# Substitutions in a minibinder against futalosine hydrolase

The target is futalosine hydrolase from Bacteroidota.

Target sequence: MKLLLVAATEPEISPFIRHIAQNWKSPVANIYTNGNSEIHICLTGVGLVATTYAVTKALKIGQYDFVLQAGVGGSFDRSIELGQLVMVQSEEFGDLGAEDRNNYLDIFDMGLLQPNEHPFTDGKLDTPLHEIPFPFKLLTVSGLSINTVSGRESTIALRNQRFGAQVESMEGAALHYVCLQENIPFAQIRAISNYVEPRDKSKWKMKEAIIALNKWLIDFSSTL

Starting minibinder: GLEKAYRVIDRIWKRVFELKREIKKASGKEKKEILKEVDELEKKYKKAHKEYKKELLKAYKAGKVTKKLAKFFLRSADYGFKKFLELKEELAKQ

Structure prediction before any mutation:
Amino acid sequence: MKLLLVAATEPEISPFIRHIAQNWKSPVANIYTNGNSEIHICLTGVGLVATTYAVTKALKIGQYDFVLQAGVGGSFDRSIELGQLVMVQSEEFGDLGAEDRNNYLDIFDMGLLQPNEHPFTDGKLDTPLHEIPFPFKLLTVSGLSINTVSGRESTIALRNQRFGAQVESMEGAALHYVCLQENIPFAQIRAISNYVEPRDKSKWKMKEAIIALNKWLIDFSSTL
Amino acid sequence: GLEKAYRVIDRIWKRVFELKREIKKASGKEKKEILKEVDELEKKYKKAHKEYKKELLKAYKAGKVTKKLAKFFLRSADYGFKKFLELKEELAKQ
């Protein structure tokens, strides 16, 4: 099994990389094998543009059986605990559109794309759970991807009301878009580091989220 | 099919995460009721787990999933159930 592991930044998955560097063979940089499976590390950089570029390039150069995205994220949903891992099943672009006076129009409202035009289904970028589900002790959630993390109360309220998504990230929709276009099975895993609220980093559980994420990755790798 | 079995397992995980939070605040009687519900969730999980594997095998035989990917999802599903049983044991200790 050849897996592409995608993360925005090395610090998010650094403990996992150290673990497999000690327990798996590494024939070349960023490629690890246990004899049965290969894990290829793809560090994309932050954001939709960087993710789209790096993942498309990786998929064009190599052949992979599955793509796994791992990172941290923010939650609109207070019932999700900080440090909890979630699988983001659907994605939407949260700031790909136009402001029209006091309204927000997405690209479908503007008539620039149809809501059911591939890779979109009803305006969303979905993991095809009905074909290749990933049943591995994770809550499934809806995701919203943005270029500017929500921090003003008015922005948070608008995005919550307009989209109703549970989790916010800066990369998820790009991964979903590329993998759906390339017809490659994928999953997005996020450890919740903070709630989506006015920025106050003293409330963030970033260390706990990264620890939980990497423990999950280590456990996951034992199934390969 | 696969989606139905997945959704049942997902609902079970959602419920057990709620119970994990509740048991920390529970008294002896409340703890027994929570553990009884976890026993019922295990029965539901066993059924859904079996159905998921059955539907995955069907997808493989139909050529919708490669052999490598089917093996990966089977191992992942079995590991997930093992982790549920471990969590159940942890809850019984509290």
């Amino acid at each position: 099994m050849k897996l592409l592991l995608v993360a925005a930044t090395e610090p998010e998955i650094s403990p996992f990389i150290r673990h497999i560097a000690q327990n798996w063979k590494s024939p070349v940089a960023n490629i690890y094998t246990n004899g049965n499976s290969e894990i290829h590390i793809c560090l994309t950089g932050v954001g939709l543009v960087a993710t789209t570029y790096a993942v498309t390039k990786a998929l064009k150069i190599g052949q992979y059986d599955f793509v796994l995205q791992a990172g941290v994220g923010g939650s609109f949903d207070r019932s999700i605990e900080l440090g909890q891992l979630v699988m983001v099943q659907s994605e939407e672009f949260g700031d790909l559109g136009a402001e029209d006076r006091n309204n927000y129009l997405d690209i479908f409202d503007m008539g620039l794309l149809q809501p059911n035009e591939h890779p979109f289904t009803d305006g969303k970028l979905d993991t095809p759970l009905h074909e290749i589900p990933f049943p591995f002790k994770l809550l499934t959630v809806s995701g919203l991807s943005i270029n500017t993390v929500s921090g003003r109360e008015s922005t948070i309220a608008l995005r919550n009301q307009r989209f109703g998504a549970q989790v916010e990230s800066m990369e998820g929709a790009a991964l979903h878009y590329v993998c759906l276009q390339e017809n490659i099975p994928f999953a997005q895993i996020r450890a919740i580091s903070n709630y989506v609220e006015p920025r106050d980093k003293s409330k963030w559980k970033m260390k706990e989220a990264i620890i939980a994420l990497n423990k999950w990755l280590i456990d996951f790798s034992s199934t390969l | 099919g696969l989606e139905k079995a997945y959704r049942v397992i997902d609902r079970i995980w959602k419920r057990v995460f709620e119970l994990k939070r509740e048991i920390k605040k529970a008294s002896g009687k409340e703890k027994k009721e929570i553990l009884k519900e976890v026993d019922e969730l295990e029965k539901k999980y066993k059924k859904a787990h079996k159905e998921y594997k059955k539907e995955l095998l069907k997808a493989y035989k139909a050529g919708k999933v490669t052999k490598k990917l089917a093996k990966f999802f089977l191992r992942s599903a079995d590991y997930g159930f093992k982790k549920f049983l471990e969590l159940k044991e942890e809850l019984a200790k509290q």

All structures and binding outcomes here are computed, and none has been checked by experiment.

1. F72V+F73W, in the binder's helix 3, is predicted to bind worse than the starting design. V72 still reaches target M1 and L224 but loses the phenylalanine's contacts with F66 and F220. W73 keeps target F66, trades I132 for E131 and P133, and hydrogen bonds to the H130 backbone. Thinner hydrophobic packing is a plausible cause, though either substitution could be responsible.

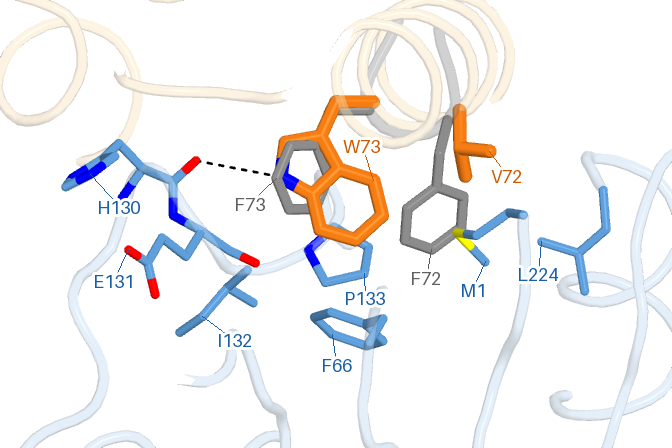
F72V+F73W near target M1, F66, H130 to P133 and L224, with old side chains gray, new ones orange and target residues blue. Here and below, any dashes link polar atoms that lie close in one sampled model; the text goes by what most predictions agree on, which may be fewer bonds.

2. E3D+V65I, in helix 1 and a binder loop, is expected to reduce affinity. The shorter D3 only grazes target H130, which E3 rests against, and position 65 has no lasting target contact with either side chain. Binder R75 also loses its hydrogen bond to the target's L224 backbone. The starting sequence remains the working design.

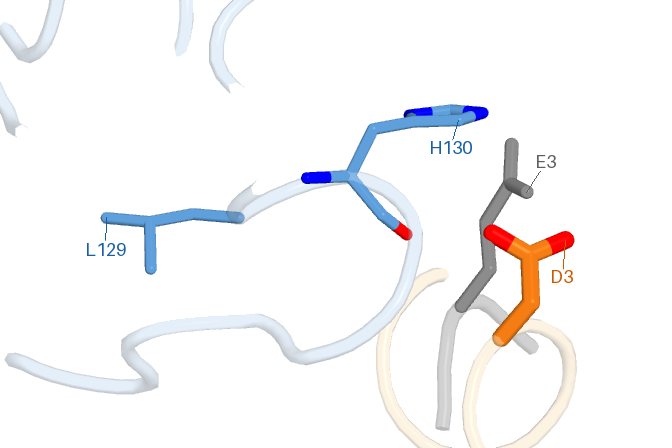
E3D beside target L129 and H130.

3. W13E+F73V is much less likely to bind, by the model. The variant cannot be placed reliably on the target. In the working design, W13 in helix 1 lies against target K137, and F73 against F66 and I132. Replacing both rings with an acid and a small branched side chain probably removes too much nonpolar surface.

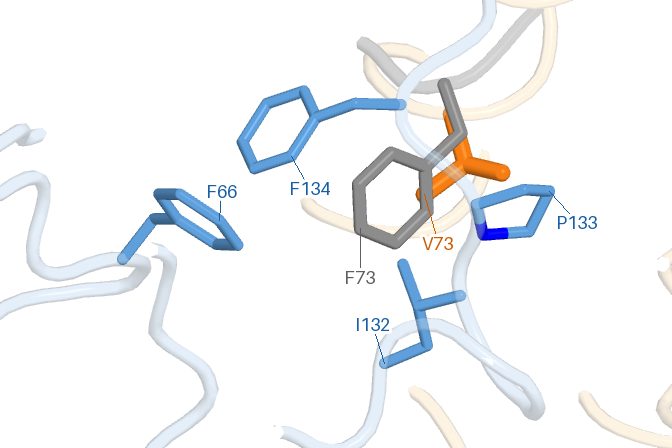
F73V with target F66, I132, P133 and F134.

4. E3K+D10F, both in helix 1, gives a large predicted loss. Again there is no dependable bound structure. K3 reverses the charge next to target H130, while F10 cannot make the side-chain hydrogen bond that D10 forms with target T140. Either change could be the problem.

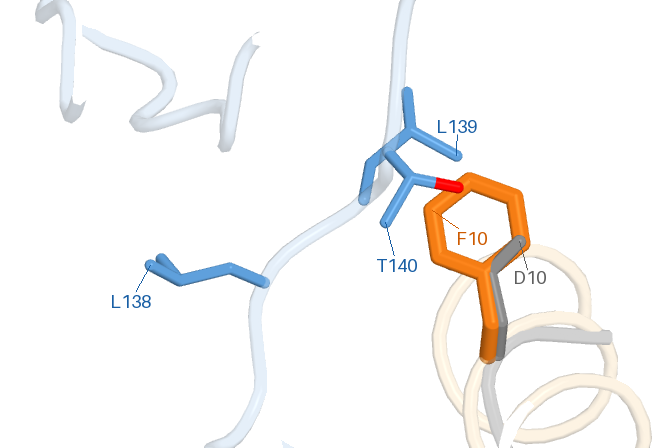
D10F near target L138, L139 and T140, with the variant laid onto the working design's pose.

5. I9T+F73H is predicted to bind worse. In helix 1, T9 gives up the isoleucine's faint contact with target P135. H73 leaves target F66 and I132 for E131, suggesting that a smaller, more polar ring suits that hydrophobic patch poorly. Binder S76 picks up target P133, but binder Y6 and R75 lose hydrogen bonds to the backbone of target F134 and L224, respectively.

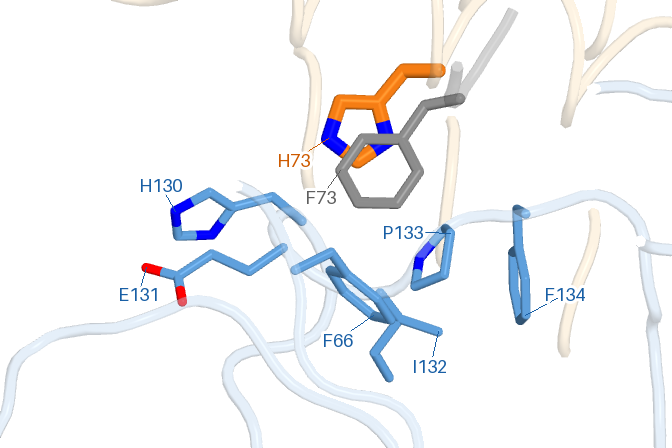
F73H with target F66 and H130 to F134.

6. D10Q+K14V is expected to reduce affinity sharply. The model finds no convincing placement. These residues sit a turn apart on helix 1, where D10 bonds to target T140 and K14 lies against L139. Glutamine can still hydrogen bond but is longer and uncharged, and valine lacks lysine's reach, so both contacts may suffer.

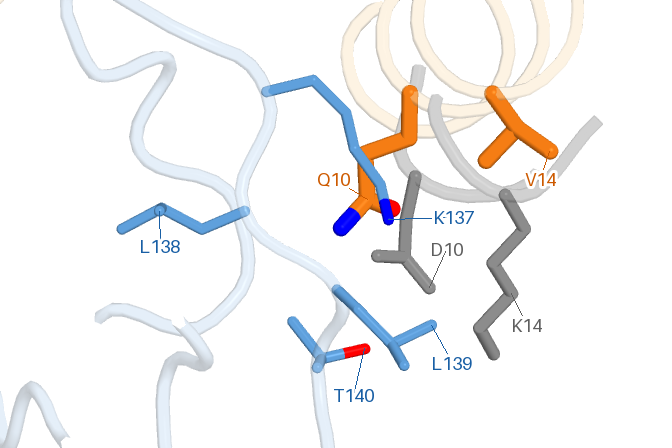
D10Q+K14V along target K137 to T140.

7. F73Y+R75A, both in helix 3, is a predicted gain and becomes the working design. Y73 keeps target F66 and I132 and extends to F134 and P135. A75 gives up the arginine's hydrogen bonds to the target backbone at T223 and L224, and just brushes T223. Binder Y6 switches its hydrogen bond from target F134 to K137. The broader aromatic packing may outweigh the lost bonds, although neither substitution is tested alone.

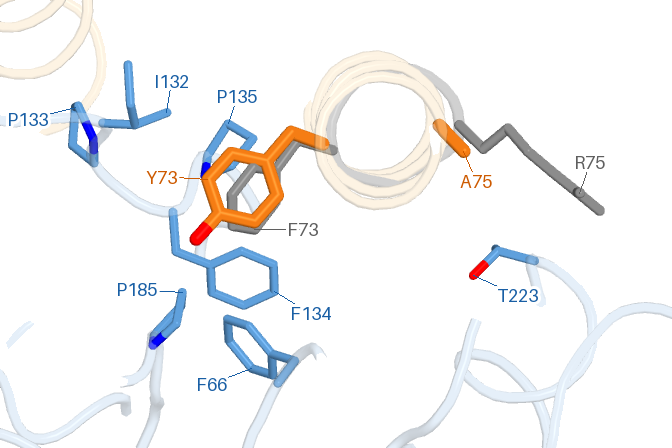
F73Y+R75A with target F66, I132 to P135, P185 and T223.

8. L2F+R21H, in helix 1, is less likely to bind than this new working design, by the model. F2 adds target P133 to the leucine's I132 contact, and H21 bonds to the target's S79 backbone and touches E81, where R21 simply rests on S79. These local additions do not explain the result. Losses elsewhere on the helix might: binder E3, D10 and K14 stop packing against target L129, K137 and T140, respectively.

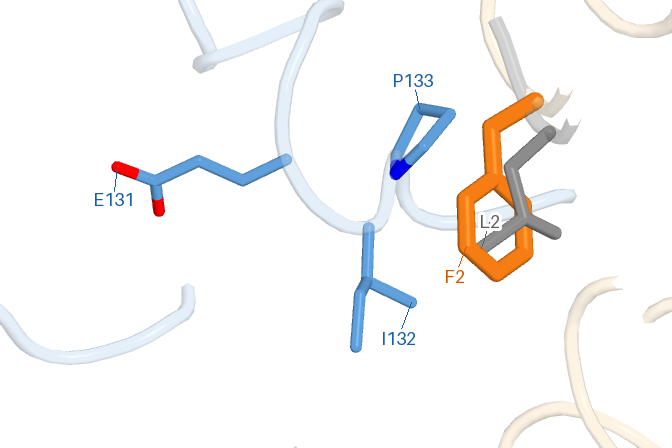
L2F beside target E131, I132 and P133.

9. L2F+Y73A is predicted to bind far worse. No reliable complex emerges. Alanine removes the ring that covers target F66, I132, F134 and P135. Since L2F still allows a bound pose in variant 8, the missing ring at position 73 is the likelier cause.

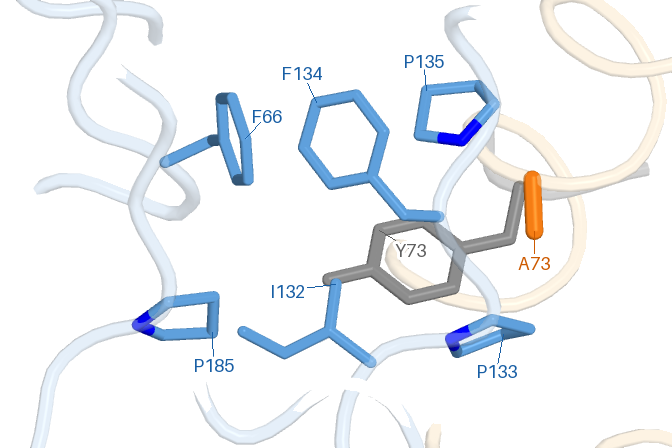
Y73A with target F66, I132 to P135 and P185.

10. L2I+Y6V, early in helix 1, brings a large predicted loss. I2 drops the contact with target I132 and scarcely reaches E131. V6 keeps only target P133, losing the tyrosine's packing on L129 and K137 and its hydrogen bond to K137. Both new side chains branch close to the backbone, which may limit their reach and is less favorable in a helix.

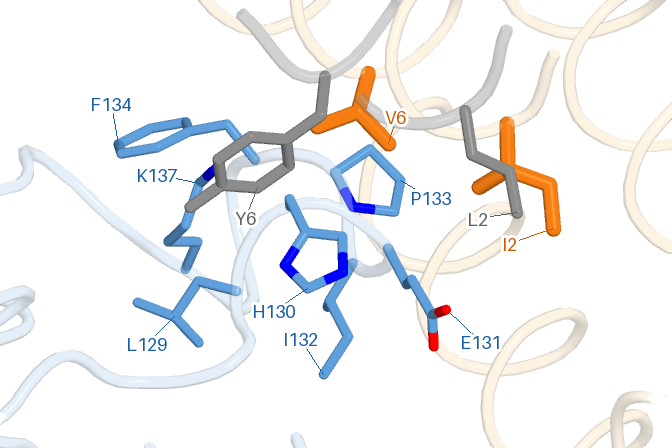
L2I+Y6V with target L129 to F134 and K137.

11. W13Q+Y79S is expected to reduce affinity greatly. Q13 only skims target P135 to K137, in place of the tryptophan's packing on K137. In helix 3, Y79 covers target F136, D219 and T223 and hydrogen bonds to D219, whereas S79 of the binder merely grazes P135. Binder D10 also loses its salt bridge to target K137. Smaller polar side chains apparently leave these surfaces poorly covered.

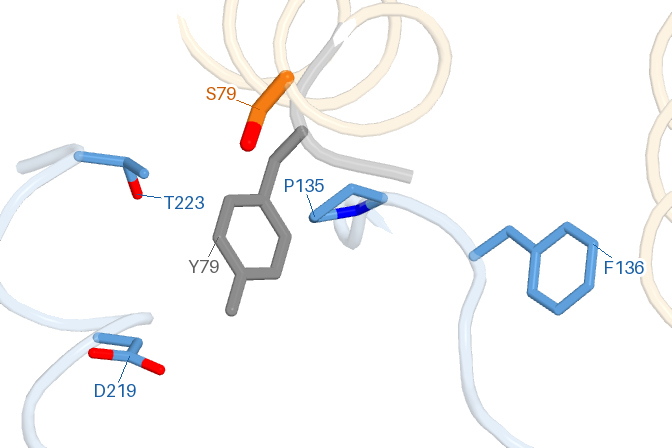
Y79S with target P135, F136, D219 and T223.

12. Y6L+Y79L is predicted to bind better and is carried forward. L6 sits against target P133 and P135, giving up L129 and K137. L79 keeps target D219 and T223 and trades F136 for F220. Both tyrosine hydrogen bonds disappear, so a well-fitting nonpolar side chain seems sufficient at these positions. Elsewhere, binder L2 gains target P133, W13 gains L138, and K20 forms a salt bridge with E81, any of which may contribute.

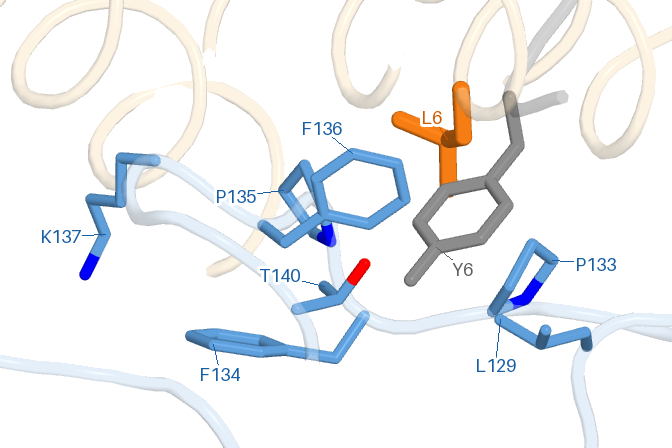
Y6L with target L129, P133 to K137 and T140.

13. D10W+W13I, in helix 1, is far less likely to bind, by the model. The variant has no trustworthy pose. It removes both the D10 hydrogen bond to target T140 and the W13 ring lying on K137 and L138. A tryptophan one turn earlier does not appear to compensate, perhaps because it crowds a site suited to a small acid.

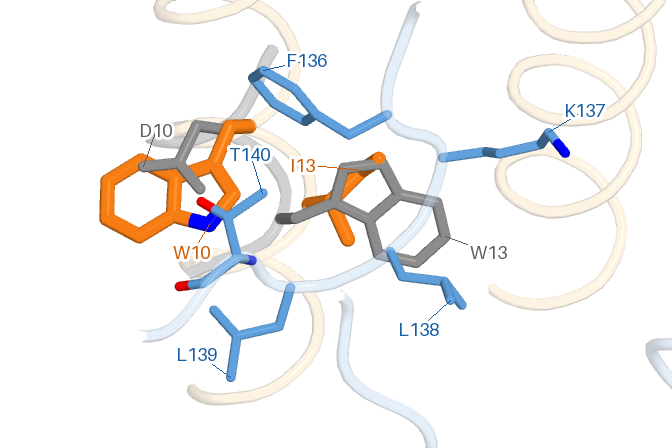
D10W+W13I near target F136 to T140, with the variant laid onto the working design's pose.

14. G80S+K83Y, in helix 3, is expected to enhance affinity and joins the working design. G80 hardly meets target K137, whereas S80 hydrogen bonds to its backbone and touches F136. Y83 replaces the lysine's salt bridge to target D219 with a hydrogen bond and adds packing on F136, L138 and W216. Together they seem to cover more hydrophobic surface while keeping a polar partner for D219.

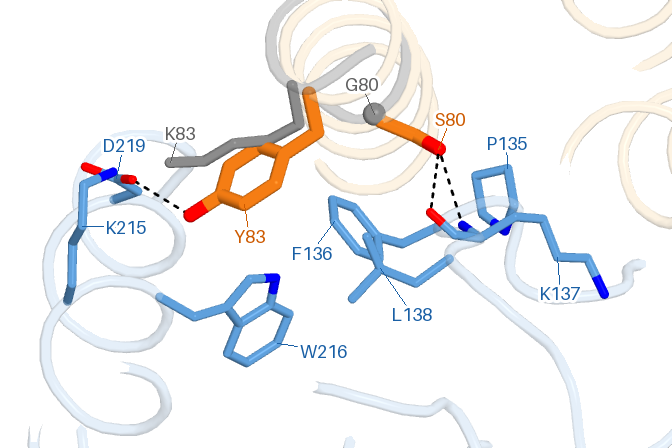
G80S+K83Y with target P135 to L138, K215, W216 and D219.

15. L6F+L69Q is a large predicted loss, so the working design stays unchanged. F6 lies against target L129 and H130, abandoning the leucine's P133, P135 and K137, and binder L2 loses target I132 and P133. In helix 3, Q69 retains only a faint contact with target P185, where L69 also brushes D65 and F66. The ring may displace the start of helix 1, but tyrosine is tolerated there earlier, so size alone is an incomplete explanation, and Q69 may share the blame.

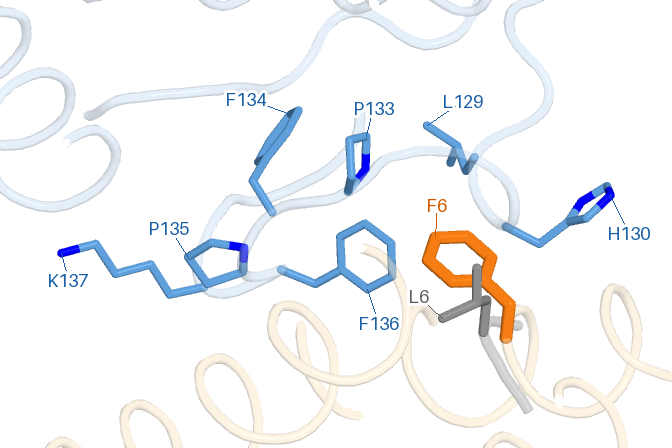
L6F with target L129, H130 and P133 to K137.

The best design overall is variant 14, which carries Y6L+F73Y+R75A+Y79L+G80S+K83Y and is predicted to bind far better than the start.

Final minibinder: GLEKALRVIDRIWKRVFELKREIKKASGKEKKEILKEVDELEKKYKKAHKEYKKELLKAYKAGKVTKKLAKFYLASADLSFKYFLELKEELAKQ

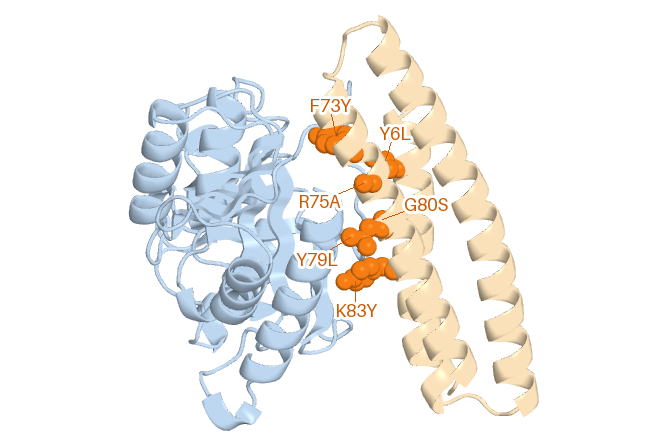
The final complex, with the target pale blue, the binder pale orange and side chains that differ from the start shown as orange spheres.

The predictions favor a binder that covers the target's I132 to T140 stretch and the hydrophobic surface beside it. Every variant pairs substitutions, so preferences at single positions are inferences.

On helix 3, they favor F72 against target M1, F66, F134, F220 and L224, and Y73 against F66 and I132 to P135. Leucine suits position 79, near target D219 and T223. A small hydrogen bonder at 80 meets the target's K137 backbone, and tyrosine at 83 both covers F136, L138 and W216 and bonds to D219. Alanine suffices at 75.

On helix 1, they favor leucines at 2 and 6 around target P133, a short acid at 10 for K137 and T140, and tryptophan at 13 against K137 and L138. In the final model, binder K14 and F17 rest on target L139, while binder K20 and K24 pair with target E81 and binder K68 with target D65.

The changes to avoid, by the model, are replacing D10 or W13, shrinking F72, and putting a small residue, histidine or tryptophan at 73. Valine or phenylalanine at 6 and serine at 79 also appear only in variants with large predicted losses.